The starting design was a nanobody (VHH) of 115 residues, modelled with its CDR2 and CDR3 loops against helices and adjoining loops of a Mu-like prophage FluMu N-terminal domain-containing protein from Azospirillum. All structures and effects on binding described here are a prediction model's plausible estimates, and none was measured.

Target sequence: MAKLRLLATVKVAKETTLRPGAVIEVKDPEDEQAASLVARGFARWVKPGDEAEGEALPLDRIIAAIGKLDPANAKHFKGGKPELKALGDVLGADITADQRDQAWAALQG

Starting nanobody: QLQLVESGGGLVQAGGSMRLSCAASRNTSYMLMGWHRQAPGKQRELVAKILIGAPDYADSVKGRFTISRDNTKNTVYLQMNSLKVEDTAVYYCAATNLPRMETYWGQGTQVTVSS

A model of the two together, with the target as the first chain:
Amino acid sequence: MAKLRLLATVKVAKETTLRPGAVIEVKDPEDEQAASLVARGFARWVKPGDEAEGEALPLDRIIAAIGKLDPANAKHFKGGKPELKALGDVLGADITADQRDQAWAALQG
Amino acid sequence: QLQLVESGGGLVQAGGSMRLSCAASRNTSYMLMGWHRQAPGKQRELVAKILIGAPDYADSVKGRFTISRDNTKNTVYLQMNSLKVEDTAVYYCAATNLPRMETYWGQGTQVTVSS
């Protein structure tokens, strides 16, 4: 039994949409839809021992994405904050200003 | 006020390995840490950087160089394997406070790769 943590809002069924931070179980770790979500950056496999975070916001993922940006690139940082479009491109998923601001605040201590 | 001191540079044969260290005088756990290098006659370029999670690398060093950090020692490392003559440069440690857009630099350590 394998687990995926969603990194974005994903429609996983006709009437089912899951939010970032949700963890879903995958009976077959070779499931093609699960592998596609991971390859597109919309999900990440959760290893045994790493699942203590539960349904928390993907704050660590957003902070990691900020670290991928170029501080000297004006398309990445505007008004002293990372741009939502630049972060979305790194994450492969849309994020909100609230999610960006929470990650940004964590870097200020 | 933040001081960065690089160590570990020197002369090494092509194909060899070398490990650089960068000791910080204060806590850098929330800072973007990086290694840059400047070869003779060239502009300084990013080699590797790390904030949290997976590091980022220049294409020219992927698979050969590894950046890591030990926040309990305020130290960042660069493990350089399979060194090439074109890796010859002065290597600089950098620490960036992203919210303040302030970058602190070390004085650099020379790495020379002979053929």

Residues are numbered sequentially along each chain, not by an antibody scheme. In CDR2, K49 hydrogen-bonded to the backbone of target G67, K68 and L69, while L51 and I52 covered a largely nonpolar patch around target I63. The backbone of binder A54 and P55 hydrogen-bonded to target K68, which also lay against binder D56. In CDR3, L98, P99 and M101 together met target P71, W104, L107 and Q108. Each mutant was made from, and compared with, the best design up to that point, called the working design.

The first mutant carried D56T, at a CDR2 aspartate that rested against target K68. The change was predicted to stabilize the complex and was kept. Threonine only grazed K68, and binder K49 lost both its packing against that residue and its hydrogen bond to the K68 backbone. These contacts do not explain the gain, particularly as an acidic group beside a lysine would ordinarily be considered favorable.

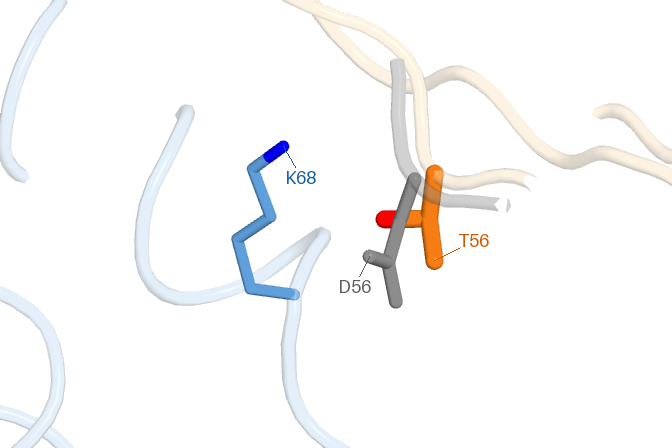
D56T beside target K68, with the old side chain in gray, the new one in orange and the target in blue. Dashes in these pictures mark polar contacts in a single prediction; a bond that most other predictions lack is treated as absent in the text.

In CDR3, L98S replaced a leucine that lay against target P71 and W104. This was predicted to destabilize the complex severely, and leucine was retained. The mutant could not be placed on the target with confidence. Serine is small and polar, and probably could not supply the nonpolar surface that leucine offered to the proline and tryptophan rings.

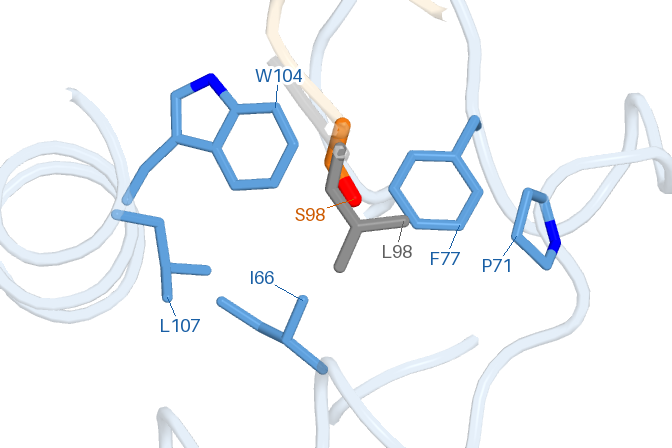
L98S overlaid on the earlier pose, among target I66, P71, F77, W104 and L107.

L98F exchanged the same leucine, with its contacts to target P71 and W104, for phenylalanine. A large destabilization was predicted, leaving the working design as it was. No reliable pose emerged from which to read new contacts. Hydrophobicity alone was apparently insufficient at this position, and the flat phenyl ring may have matched the site less well than the branched leucine.

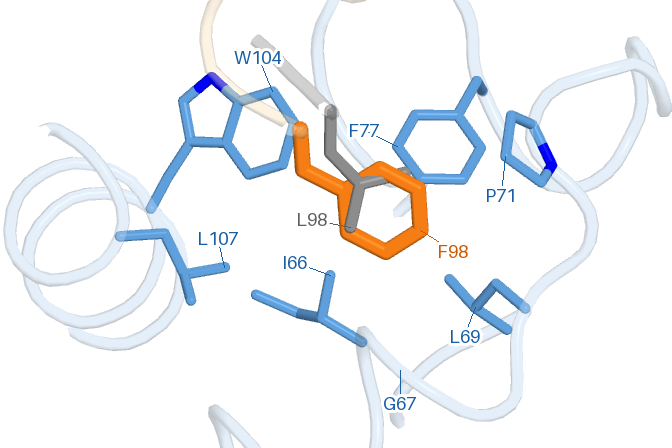
L98F with nearby target residues, including I66, P71, F77 and W104.

The A54M mutant altered a CDR2 alanine that hydrogen-bonded to target K68 through its backbone. Methionine was predicted to destabilize the complex strongly and was not adopted. Its binding pose was uncertain. A backbone bond does not in itself require alanine, so the original contact gives no clear explanation, although the long side chain may have interfered with the seating of the loop.

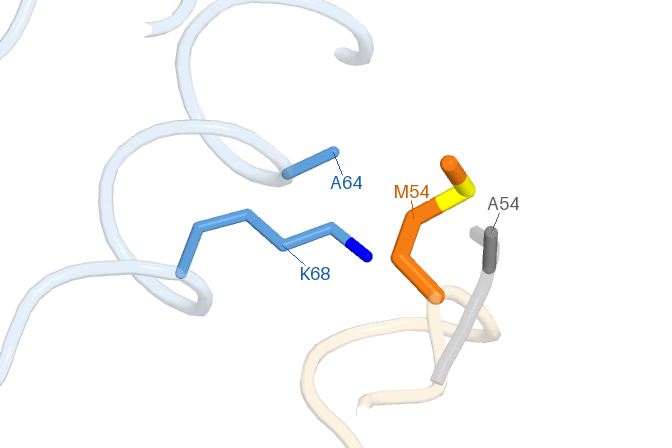
A54M superimposed on the earlier pose, near target A64 and K68.

P99N put asparagine in place of the CDR3 proline that nestled against target W104, L107 and Q108. The complex was predicted to be much less stable, so proline stayed. The model found no convincing arrangement of the two proteins. Proline provides a compact nonpolar ring and also restricts the backbone, and a flexible, polar replacement could have cost both the packing and the shape of CDR3.

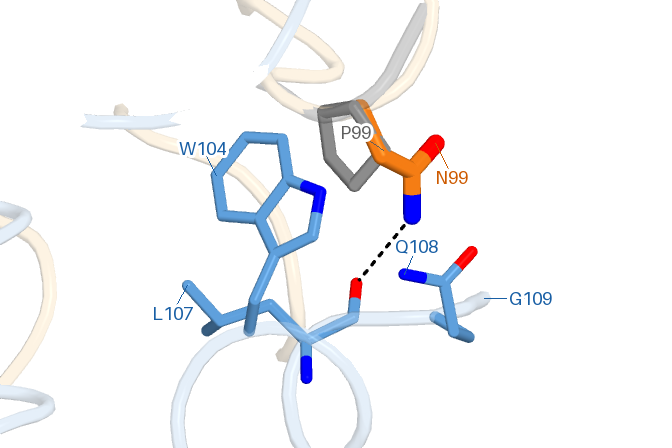
P99N facing target W104, L107, Q108 and G109.

In the working design, binder K49 hydrogen-bonded to the backbone of target G67 and L69, and K49Y replaced it with tyrosine. The change was predicted to destabilize the complex greatly and was discarded. No dependable pose was obtained. The target helix ends here, and backbone carbonyls exposed at the end of a helix are good partners for a lysine ammonium group. A rigid, neutral tyrosine presumably could not fill that role.

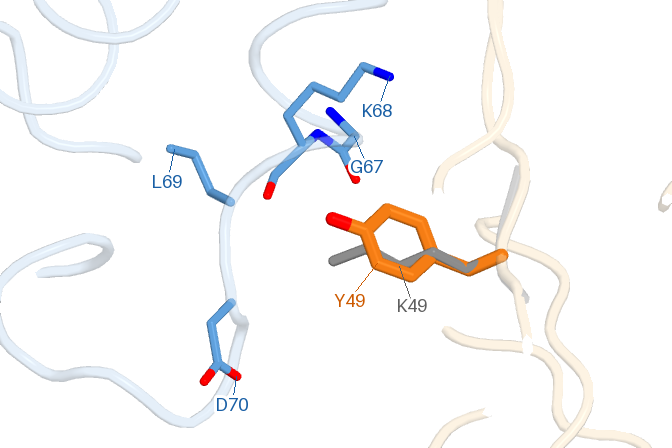
K49Y laid over the earlier pose, alongside target G67, K68, L69 and D70.

L32V shortened a CDR1 leucine that made only glancing contact with target G67 and P71. Valine was predicted to stabilize the complex, and it joined D56T in the working design. V32 brushed G67 alone, but other binder contacts shifted: K49 again lay against target K68, and L98 reached target I66 as L51 lost touch with it. The benefit may therefore have been indirect, with a smaller residue letting its neighbors settle differently on the helix.

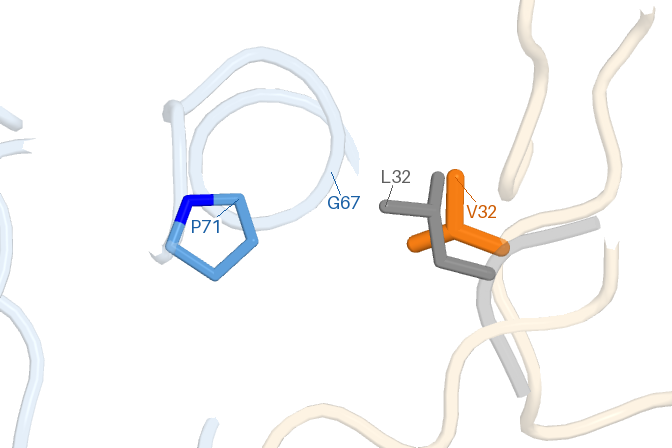
L32V near target G67 and P71.

The CDR3 methionine changed in M101L had leaned on target P71. This mutant was predicted to destabilize the complex, and methionine was kept. Leucine scarcely reached the proline. The two side chains are similarly hydrophobic, so the longer, unbranched and more flexible methionine was probably better able to span the distance.

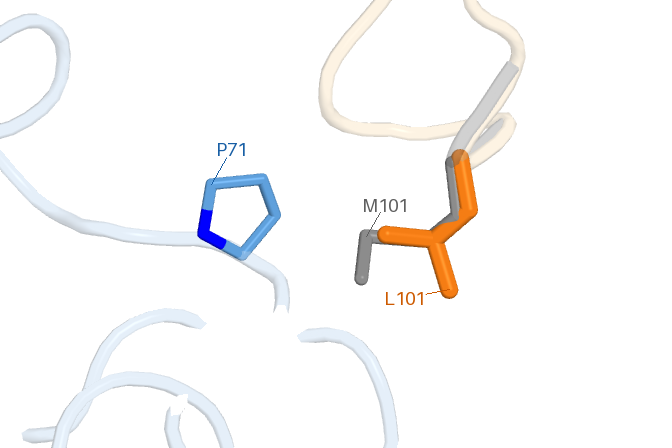
M101L next to target P71.

L98V placed valine at the CDR3 position where leucine now contacted target I66 as well as P71 and W104. The prediction was a sharp loss of stability, and the change was dropped. The mutant had no well-defined pose. Valine is nonpolar but shorter than leucine and branched closer to the backbone, so it may have been unable to bridge these residues.

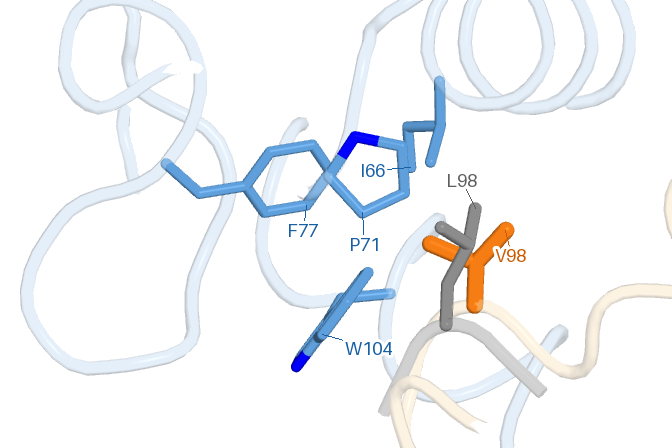
L98V among target I66, P71, F77 and W104.

K49Y was then made in the design containing V32, where the lysine lay against target K68 and hydrogen-bonded to the backbone of K68 and L69. Once again, tyrosine was predicted to destabilize the complex severely, and it was not carried forward. The nanobody could not be positioned reliably. The same result in both backgrounds supported the inference that the lysine's bonds to the target backbone helped to anchor the interface.

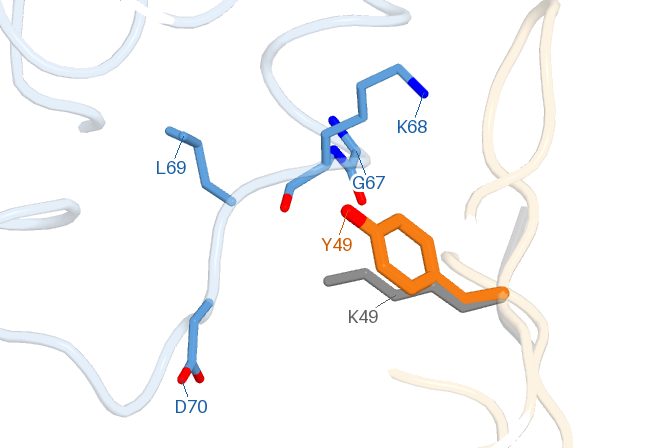
K49Y overlaid on the pose of the working design, with target G67, K68, L69 and D70.

In CDR1, Y30K replaced a tyrosine that rested on G109, the last residue of the target chain. It was predicted to stabilize the complex, and the working design became Y30K/L32V/D56T. The lysine lay along target L107 and formed a hydrogen bond to the backbone of Q108. Lysine probably suited this spot because its methylene groups could cover a nonpolar side chain while its charged tip reached an exposed carbonyl just beyond the helix.

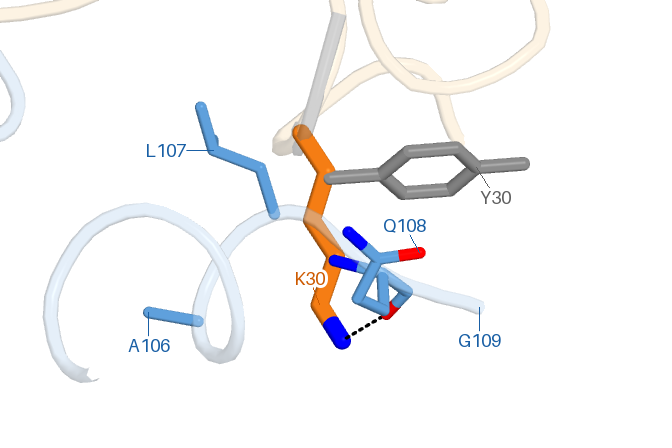
Y30K beside target A106, L107, Q108 and G109.

K30W substituted tryptophan for that lysine, which touched target L107 and bonded to the Q108 backbone. A strong destabilization of the complex was predicted, so K30 remained. Tryptophan made contact with target L107 and G109, but the hydrogen bond was gone. Taken with the original tyrosine, this suggested that a flexible donor able to reach the backbone was worth more here than a broad aromatic surface.

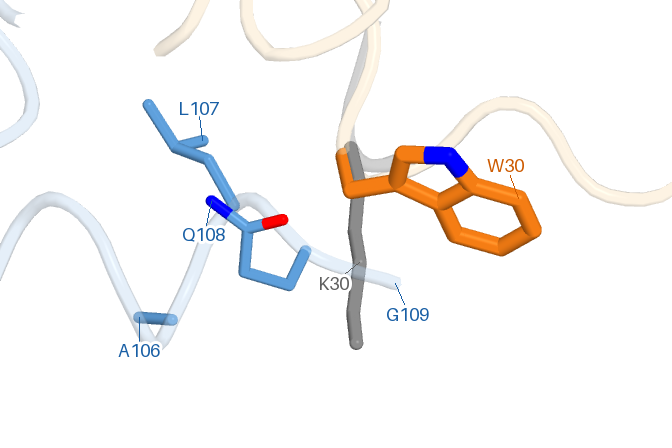
K30W with the target segment from A106 to G109.

The L51F mutant enlarged a CDR2 leucine seated against target I63, G67 and L107. Phenylalanine was predicted to destabilize the complex greatly and was rejected. It touched the same target residues, and hydrogen bonds appeared from binder K49 to the target G67 backbone and from binder T56 to target K68. However, binder K30 lost its hold on both L107 and the Q108 backbone, and binder I52 parted from target D60. The bulkier ring may have shifted the nanobody enough to disrupt contacts on either side, at a cost that the new bonds did not repay.

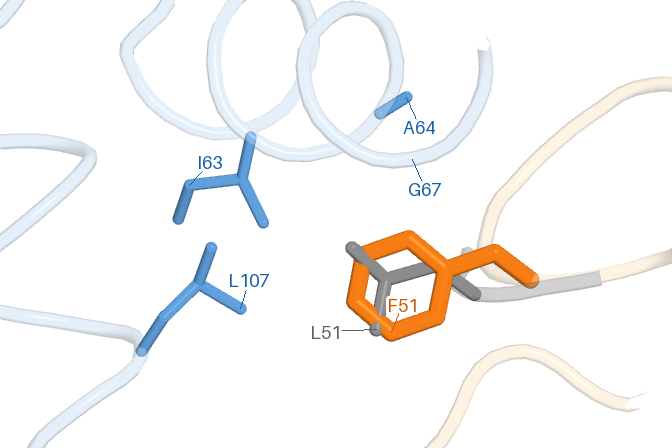
L51F against target I63, A64, G67 and L107.

A54P introduced proline at the CDR2 alanine whose backbone bonded to target K68. The predicted stability of the complex was essentially unchanged, and the working design kept alanine. Proline preserved the hydrogen bond. It has no amide hydrogen to donate, so the bond presumably used the backbone carbonyl, and the loop appeared able to accommodate the ring.

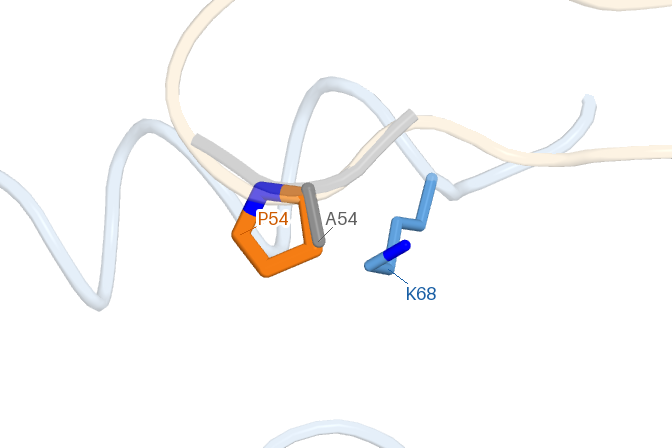
A54P next to target K68.

With A54N, the same alanine, linked through its backbone to target K68, became asparagine. This was predicted neither to stabilize nor to destabilize the complex appreciably, and it was not taken up. The backbone bond persisted, with no added contact from the side chain. Position 54 thus seemed to accept compact residues of differing chemistry, whereas the longer methionine had fared badly, albeit in an earlier working design.

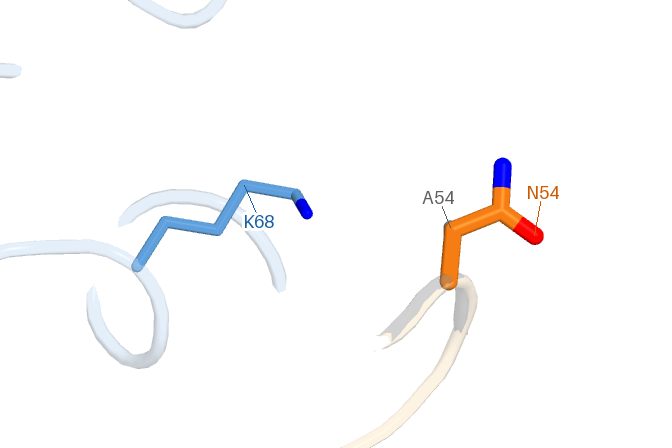
A54N shown with target K68.

L98D brought aspartate to the CDR3 site where leucine was in contact with target I66, P71 and W104. The complex was predicted to be heavily destabilized, and the working design stood. No trustworthy pose was found. Burying a carboxylate among these nonpolar residues would probably strip it of water without providing a compensating partner.

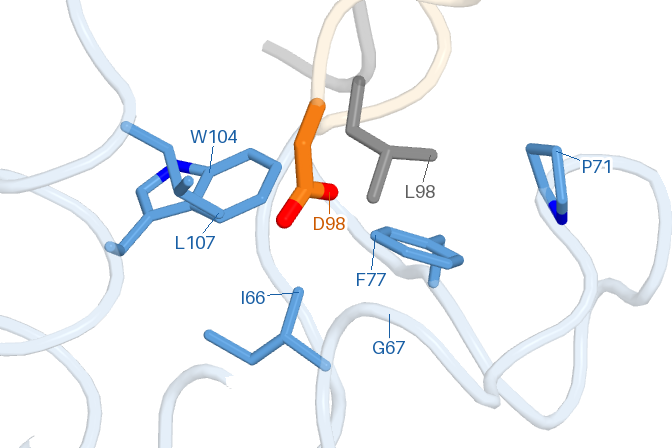
L98D superimposed on the earlier pose, near target I66, G67, P71, F77, W104 and L107.

In L98Y, tyrosine took the place of that leucine against target I66, P71 and W104. The change was predicted to leave stability about the same, so leucine was retained. Tyrosine kept those contacts, extended to target G67 and F77, and hydrogen-bonded to the backbone of target L69. The site could therefore hold an aromatic ring, and the hydroxyl bond may have offset an otherwise less favorable fit. That would account for the contrast with phenylalanine, although L98F was made before L32V and Y30K, so the comparison did not isolate the hydroxyl.

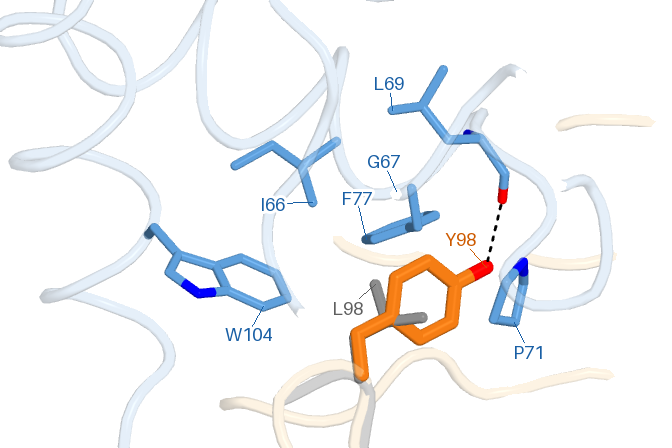
L98Y surrounded by target I66, G67, L69, P71, F77 and W104.

The best design overall was Y30K/L32V/D56T. It was predicted to form a far more stable complex than the starting nanobody, and its interface was modelled with confidence.

Final nanobody: QLQLVESGGGLVQAGGSMRLSCAASRNTSKMVMGWHRQAPGKQRELVAKILIGAPTYADSVKGRFTISRDNTKNTVYLQMNSLKVEDTAVYYCAATNLPRMETYWGQGTQVTVSS

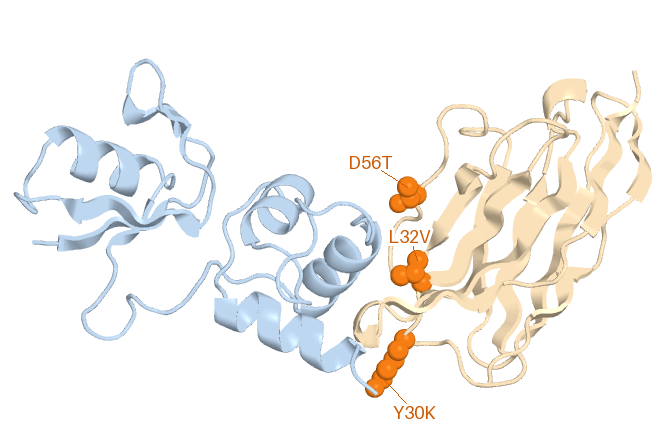
The whole final complex, with the target in pale blue, the binder in pale orange and the side chains of Y30K/L32V/D56T as orange spheres.

Against this target, the predictions favor a closely fitted nonpolar center, supported by lysines that reach the backbone where the target's helices end. Binder K49 serves this purpose at target L69, and binder K30 at target Q108, and the aromatic residues compared with them were poorer at both positions. In the center, the preferred residues are leucine at 51 against target I63, G67 and L107, proline at 99 against target W104, L107 and Q108, and methionine at 101 reaching target P71. Position 98 calls for leucine against target I66, P71 and W104, or for a tyrosine that also bonds to the backbone. Binder I52 covers target D60, I63 and A64, but was never varied.

Around this center, the predictions favor valine over leucine at binder position 32, threonine over aspartate at 56, and a compact residue at 54 whose backbone can bond to target K68. They argue against serine, valine, aspartate or phenylalanine at 98, asparagine at 99, leucine at 101, and the added bulk of phenylalanine at 51 or methionine at 54. Larger side chains and extra contacts did not by themselves improve predicted binding, so a new residue is best judged by whether it also leaves its neighbors well seated.